The target is a bacterial protein of the nuclear transport factor 2 family: MRTLIVFLFILFTIIQNSFAQNNAGIERAALDYIEGFYEGDTTKIKRSIHPDLSKFGYGRDKKTKKYKKGNSMSYDKAIDFAREVANNPKWAAPKDAVKKIEILDVQDKIACVKLTLYWGIDYLLMTKNDNKWMITKVLWQSVD

The starting binder is a nanobody: EVQLVESGGGLVQAGGSLRLSCVASGINIIDMILAWYRQPPGNERDWVATIFFGKENYADSVKGRFTVSRDNAKNTLYLQMNSLEPEDTATYYCWDFFNKIWGQGTLVTVSS

In silico complex, binder last:
């Protein structure tokens, strides 16, 4: 009985450590995404966003309260965005801009994350390749 | 293709007001990073104002006098210019960050 209890405890701690490592990798990638766009860091964009990125969303008009589909953003446009922010520091997000990360679900190879950002809400779909979490899909909505 | 067309420039006396328009086609401005620049005669283009993710930023020289806004239904960016000074004399341009496209410009002349 004592040997079985010790084995079950060891197995539980191994499982908890694996979840903690996945969550840390997911959070690092999500934070790289946020900081890459906020501060104009192309290195953080390249290491957090999968080259097959599909990103689009909906902007809400402040006066009419109606949504309009925004422009799509590819991987290359995401890098261009970060580069232009780097070259134009006045475009950087405010120093205290919100960076809230909520992991909604984690599986072995995929994850879903909600971001609350200075500009709105981003839903991320992430995949794990070669032990690295990367963002493949973004669906967003914002207020104008 | 993506195009930006500025309008609303003209001759105005110091202390007066003008509203510039930038009509976009080929893109939706609702989620764009758009900016106003100005080029005084014989000088380089200077940044004036940006709309970026729902936030407005202004050059120090125009804060409190100029207001950037947009009408998403008309796909149009505006620059409301109040308390104009002779130093505001320039050709004003709209800039699209993602496509790296300038408009043709609209001339504003502020006389004493």
């Amino acid at each position: 009985m004592r040997t079985l209890i010790v084995f079950l405890f060891i197995l539980f701690t191994i499982i908890q450590n694996s979840f903690a490592q996945n969550n840390a990798g997911i959070e690092r990638a999500a934070l790289d995404y946020i900081e890459g766009f906020y501060e104009g860091d192309t290195t953080k964009i390249k290491r957090s966003i999968h080259p097959d990125l599909s990103k689009f969303g909906y902007g809400r008009d402040k006066k009419t309260k109606k949504y309009k589909k925004g422009n799509s953003m590819s991987y290359d446009k995401a890098i261009d965005f970060a580069r232009e922010v780097a070259n134009n520091p006045k475009w950087a997000a405010p120093k205290d801009a919100v960076k809230k990360i909520e992991i909604l679900d984690v599986q072995d190879k995929i994850a879903c994350v909600k971001l609350t950002l200075y500009w709105g809400i981003d839903y991320l779909l992430m995949t794990k390749n070669d032990n690295k979490w990367m963002i493949t899909k973004v669906l967003w909505q914002s207020v104008d | 293709e993506v195009q930006l067309v500025e309008s609303g420039g003209g001759l105005v006396q110091a202390g007066g007001s003008l509203r510039l328009s930038c009509v976009a086609s080929g893109i939706n401005i609702i989620d764009m990073i758009l900016a106003w620049y100005r080029q005084p005669p014989g000088n380089e283009r200077d940044w004036v104002a940006t709309i970026f993710f729902g936030k407005e930023n202004y050059a120090d020289s125009v804060k409190g006098r100029f207001t950037v806004s947009r009408d998403n239904a008309k796909n149009t960016l505006y620059l409301q210019m109040n308390s104009l000074e002779p130093e505001d004399t320039a050709t004003y341009y709209c800039w699209d960050f993602f496509n790296k496209i300038w408009g043709q410009g609209t001339l504003v002349t502020v006389s004493s």

Residues are numbered sequentially along each chain, without an antibody numbering scheme. The site on the target includes helical Phe81, Glu84, Lys90 and Trp91, a strand-and-loop stretch from Lys68 to Asn71, and a loop bearing Tyr118 and Trp119. All structures and binding outcomes here are computed, not measured. Mutations are always in the binder, and each variant is compared with the template, the best design so far.

Q: What do Asp31→Ser in CDR1 and Trp95→Tyr in CDR3 do to the starting design?

A: Computed binding goes down, and the template stays. Asp31 hydrogen-bonds to target Asn71, and Trp95 rests against target Trp91. Smaller replacements may reach less well, but the variant cannot be placed reliably.

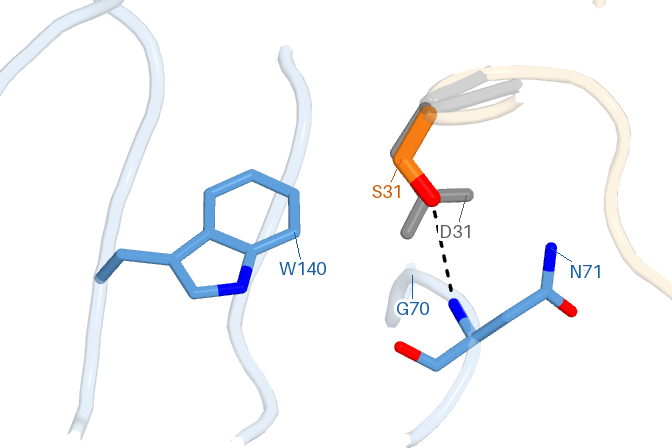
Asp31→Ser near target Gly70, Asn71 and Trp140, with the old side chain gray, the new one orange and the target blue. Dashes in these pictures mark polar contacts in a single prediction; the text goes by what most predictions agree on, which may be fewer bonds.

Q: How do Phe52→Arg, Lys55→Met and Asn57→Lys fare in CDR2?

A: They bring a predicted gain and form the new template. Arg52 keeps phenylalanine's contact with target Phe81 while adding hydrogen bonds to Tyr118 and the backbones of Phe37, Tyr38 and Trp91. Met55 moves from target Tyr118 to Trp91 and Pro94, and Lys57 reaches the backbone of target Pro89 and Ala92. Long hydrogen-bond donors plausibly suit these backbone carbonyls, though no mutation is tested alone.

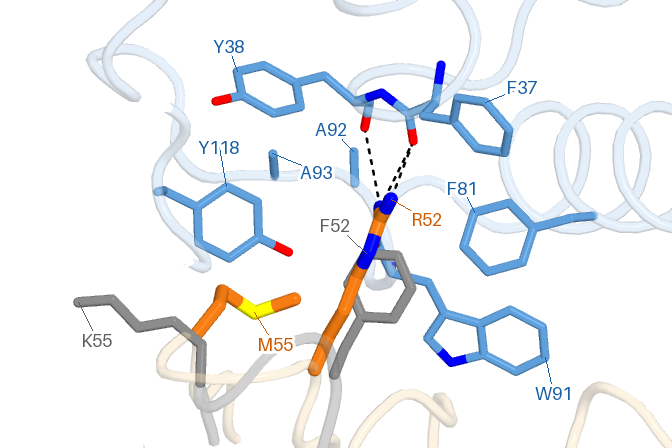
Phe52→Arg and Lys55→Met with target Phe37, Tyr38, Phe81, Trp91 and Tyr118.

Q: What follows from Arg52→Tyr, Gly54→Met and Phe97→Tyr?

A: The calculation strongly disfavors them, so they are dropped. No dependable pose emerges. Tyrosine probably cannot reproduce Arg52's backbone bonds, but added bulk at 54 or a hydroxyl near target Phe81 and Trp91 could also matter.

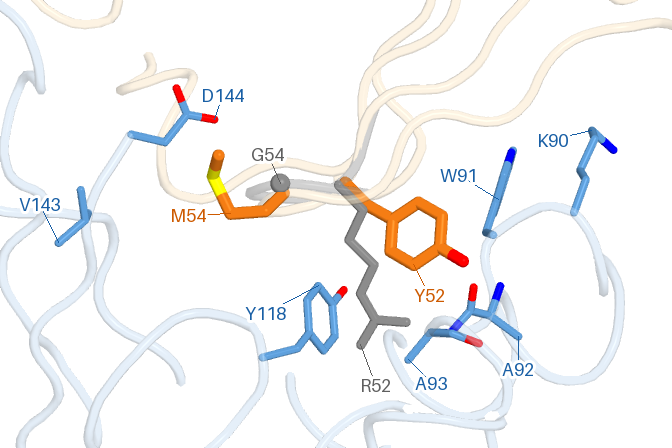
Arg52→Tyr and Gly54→Met, laid onto the template's pose, near target Trp91, Tyr118 and Asp144.

Q: And Ile30→Asn, Phe53→Glu and Phe98→Ile?

A: This is a large predicted loss, leaving the template unchanged. Ile30 lies against target Gly59, Phe53 against Trp119 and Trp140, and Phe98 against Lys77 and Phe81. Trading nonpolar surface for polar groups may hurt, though the new arrangement is too uncertain to tell.

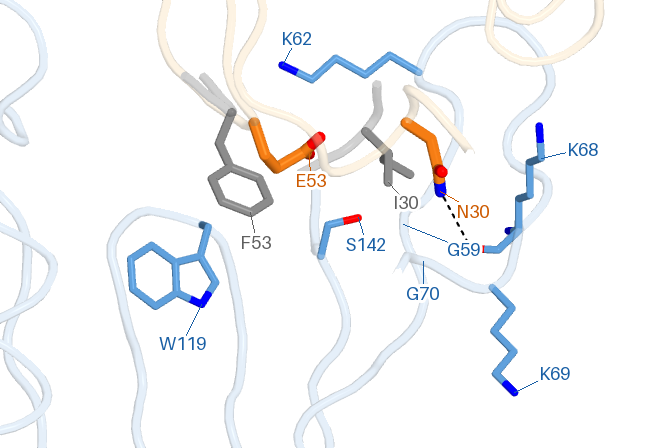
Phe53→Glu and Ile30→Asn near target Gly59, Lys68 and Trp119.

Q: What about Phe53→Arg, Lys57→Ser and Phe98→Asn?

A: Computed binding falls sharply, and the variant is discarded. Aromatic rings are removed, and serine is probably too short for Lys57's backbone bonds. Without a trustworthy pose, the causes cannot be separated.

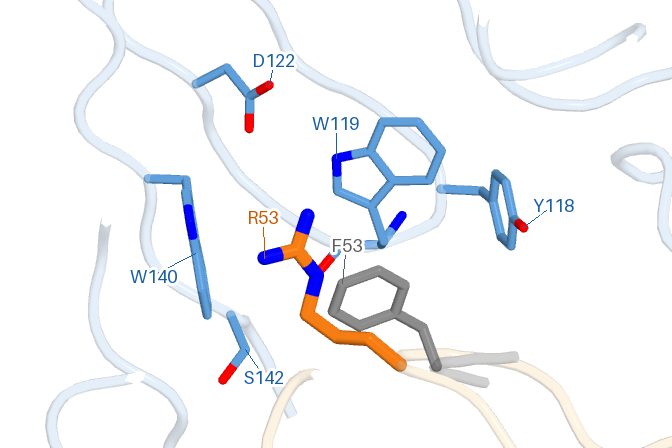
Phe53→Arg beside target Tyr118, Trp119 and Trp140.

Q: How do Thr50→Val and Arg52→Lys compare?

A: The pair is disfavored and not kept. Val50 still touches target Trp91 but lacks threonine's hydrogen bond. Lys52 still bonds to target Trp91 and Tyr118 but loses Phe37, Tyr38 and Phe81, suggesting that arginine's branched tip offers more than charge.

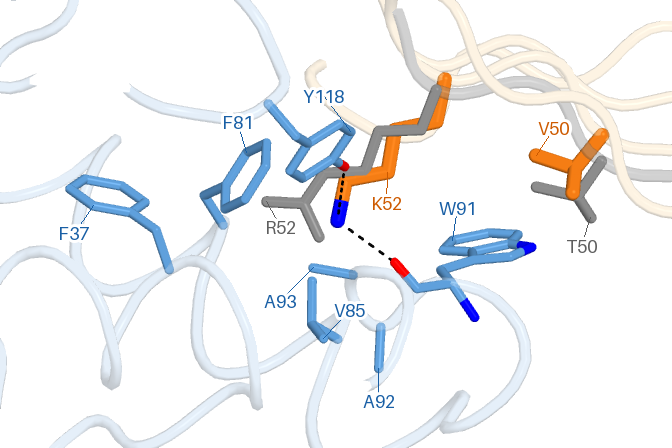
Arg52→Lys and Thr50→Val with target Phe37, Phe81, Trp91 and Tyr118.

Q: What does Phe97→Met do alone in CDR3?

A: Computed binding goes up, making this the template. Met97 keeps contact with target Phe81, Glu84 and Trp91 while giving up Val85, and binder Lys100 settles against Glu84. A flexible nonpolar chain may fit here more comfortably than a rigid ring.

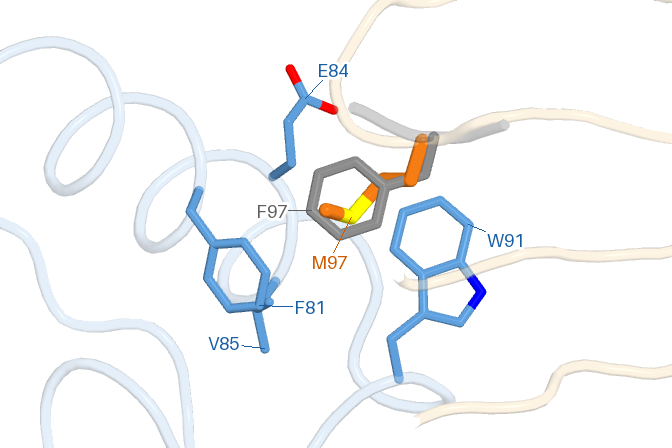
Phe97→Met among target Phe81, Glu84, Val85 and Trp91.

Q: What does Phe53→Ser do alone in CDR2?

A: It causes a large predicted loss and is set aside. Phenylalanine presses against target Trp119 and Trp140, whereas serine only grazes Tyr118 and Trp119. New hydrogen bonds elsewhere do not compensate, so this aromatic patch appears to need a substantial partner.

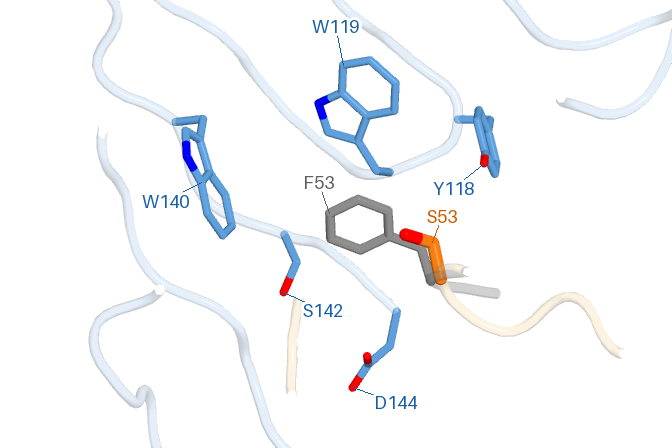
Phe53→Ser near target Tyr118, Trp119 and Trp140.

Q: What happens with Asn28→Leu, Thr50→Lys and Gly54→Tyr?

A: The calculation strongly disfavors them, and the template stands. Leucine cannot make Asn28's side-chain bond to the backbone of target Lys69. Lysine brings charge near target Trp91, and tyrosine adds bulk near Asp144. The pose is unresolved, so any could contribute.

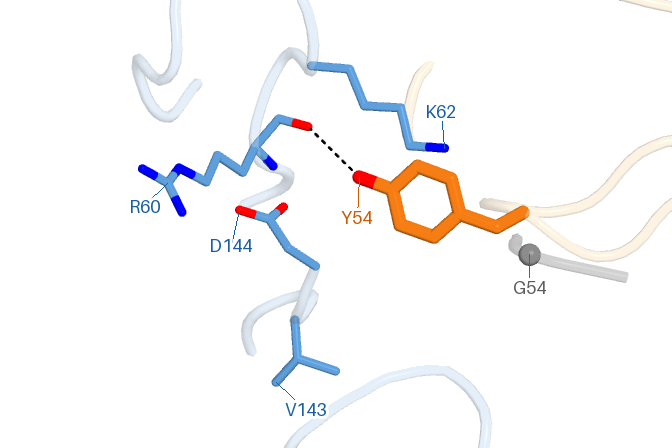
Gly54→Tyr near target Arg60, Lys62, Val143 and Asp144.

Q: What comes of Ile30→Val and Ile33→Asn in CDR1?

A: A predicted gain results, and both enter the template. Val30 still meets target Gly59, and Asn33 still meets Phe81 and Trp91. Binder Ala35 gains contact with Trp91, while Thr50 loses its hydrogen bond there. These shifts do not clearly explain the gain.

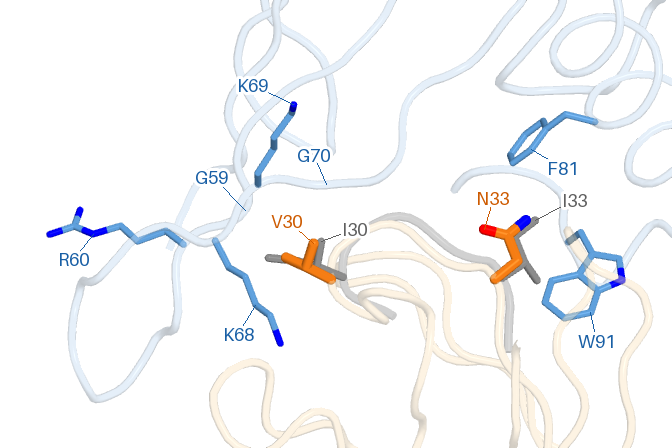
Ile30→Val and Ile33→Asn with target Gly59, Phe81 and Trp91.

Q: How do Phe53→His and Phe98→Leu fare?

A: They are favored and carried forward. His53 keeps a ring against target Trp119 and Trp140. Leu98 retains target Lys77 and exchanges Met73 for Asp80 and Phe81, while binder Asn99 bonds to Lys77. Leucine may sit better along this helix, but either mutation could be responsible.

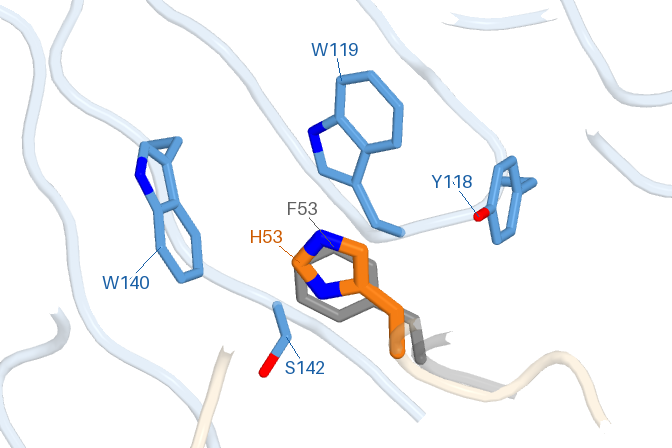
Phe53→His beside target Tyr118, Trp119 and Trp140.

Q: What is the effect of Met55→Ala and Leu98→Phe?

A: Computed binding goes down, so neither is kept. Met55 spans target Trp91 through Pro94, but alanine reaches only Pro94. Phe98 shifts from target Asp80 and Phe81 toward Asn71 and Met73, and CDR1 loses hydrogen bonds to Asn71. Both lost coverage and this disturbance may count.

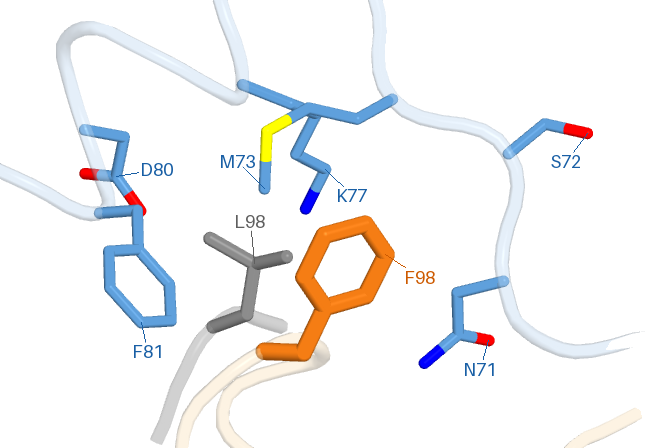
Leu98→Phe with target Asn71, Met73, Lys77, Asp80 and Phe81.

Q: And Val30→Gln with Lys57→Trp?

A: The predicted loss is large, and the template holds. Gln30 adds a bond to the backbone of target Arg60. Trp57 keeps the backbone bond to target Lys90 but loses those to Pro89 and Ala92. It also leans on target Trp91, perhaps displacing binder Asn33, Ala35 and Met55, which all lose that contact.

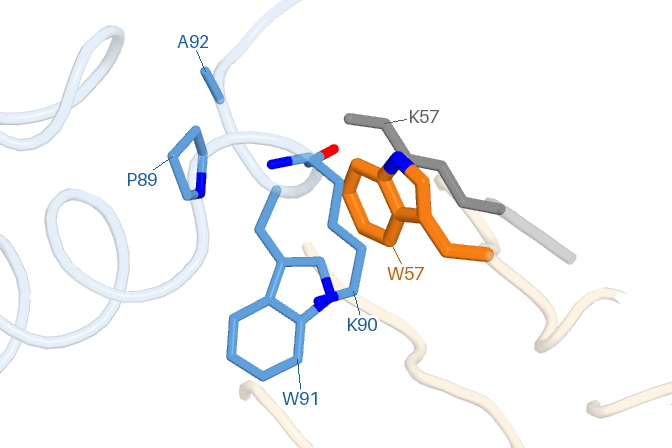
Lys57→Trp near target Pro89, Lys90, Trp91 and Ala92.

Q: What do Met32→Gln, Thr50→Gln and Gly54→Asn do?

A: Computed binding rises, and the variant becomes the template. Gln32 bonds to target Asn71, which methionine only brushed. Gln50 keeps threonine's contact with target Trp91 and reaches the Lys90 backbone. Asn54 makes little contact. The glutamines' new hydrogen bonds are a plausible, unisolated explanation.

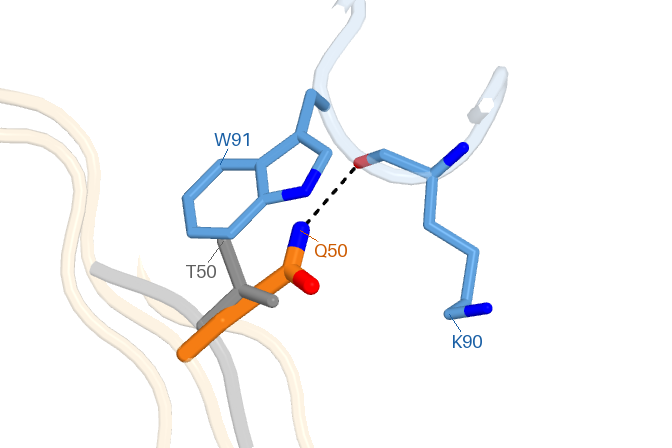
Thr50→Gln with target Lys90 and Trp91.

Q: What about Asn28→Gly and Asn33→Arg?

A: They are strongly disfavored and left behind. Gly28 keeps its backbone bond to target Asn71 but loses asparagine's contacts with Lys68, Lys69 and Gly70. Arg33 meets target Phe81 and Trp91 as before, yet binder Gln32 and Arg52 each lose a hydrogen bond. A looser CDR1 or crowding at 33 could be the cause.

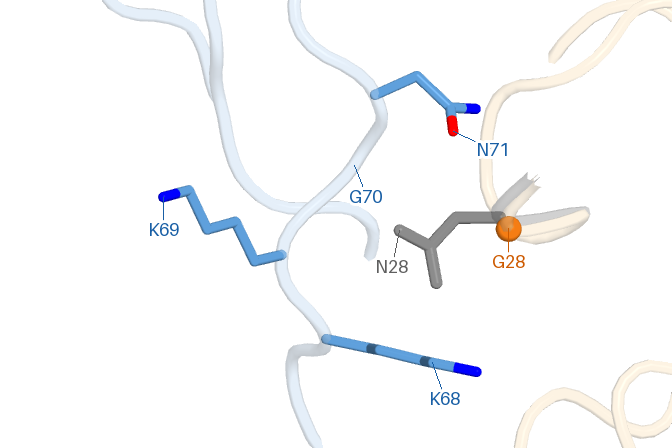
Asn28→Gly beside target Lys68, Lys69, Gly70 and Asn71.

Q: What results from Arg52→Leu and Leu98→Phe?

A: Computed binding drops steeply, and the template is retained. Leu52 forfeits arginine's hydrogen bonds and only skims target Phe81 and Tyr118. Phe98 touches the same residues as leucine did, which points to position 52 as the likelier cause.

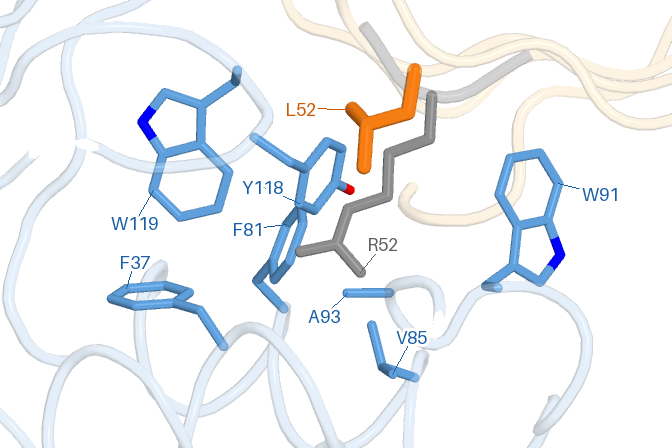
Arg52→Leu near target Phe37, Phe81, Trp91 and Tyr118.

The best design overall is the template that gained Gln32, Gln50 and Asn54. Its modelled interface is confident, and it is predicted to bind far better than the start: EVQLVESGGGLVQAGGSLRLSCVASGINIVDQNLAWYRQPPGNERDWVAQIRHNMEKYADSVKGRFTVSRDNAKNTLYLQMNSLEPEDTATYYCWDMLNKIWGQGTLVTVSS

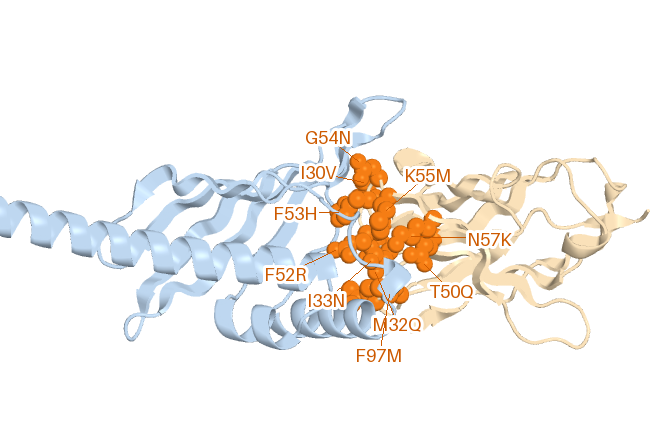
The final complex, with the target pale blue, the binder pale orange and side chains that differ from the start as orange spheres.

The predictions favor a binder that surrounds target Phe81 and Trp91 while hydrogen-bonding to nearby backbone. In CDR2, that means Arg52 reaching target Phe37, Tyr38, Trp91 and Tyr118, with long donors, Gln50 and Lys57, at the Lys90 backbone. Binder position 53 suits a ring, histidine or phenylalanine, beside target Trp119, and Met55 covers target Ala92 through Pro94.

In CDR3, the favored side chains are flexible and nonpolar, Met97 and Leu98, with Lys100 forming a salt bridge to target Glu84. In CDR1, polar Asn28, Asp31 and Gln32 hold the target's stretch from Lys68 to Asn71, alongside compact Val30 and Asn33.

The clearest thing to avoid is serine at binder position 53. The calculations also weigh against replacing Arg52, removing Asn28's side chain, shortening Met55, or placing large residues at 33, 54 or 57, although those changes are only tested in combination with others.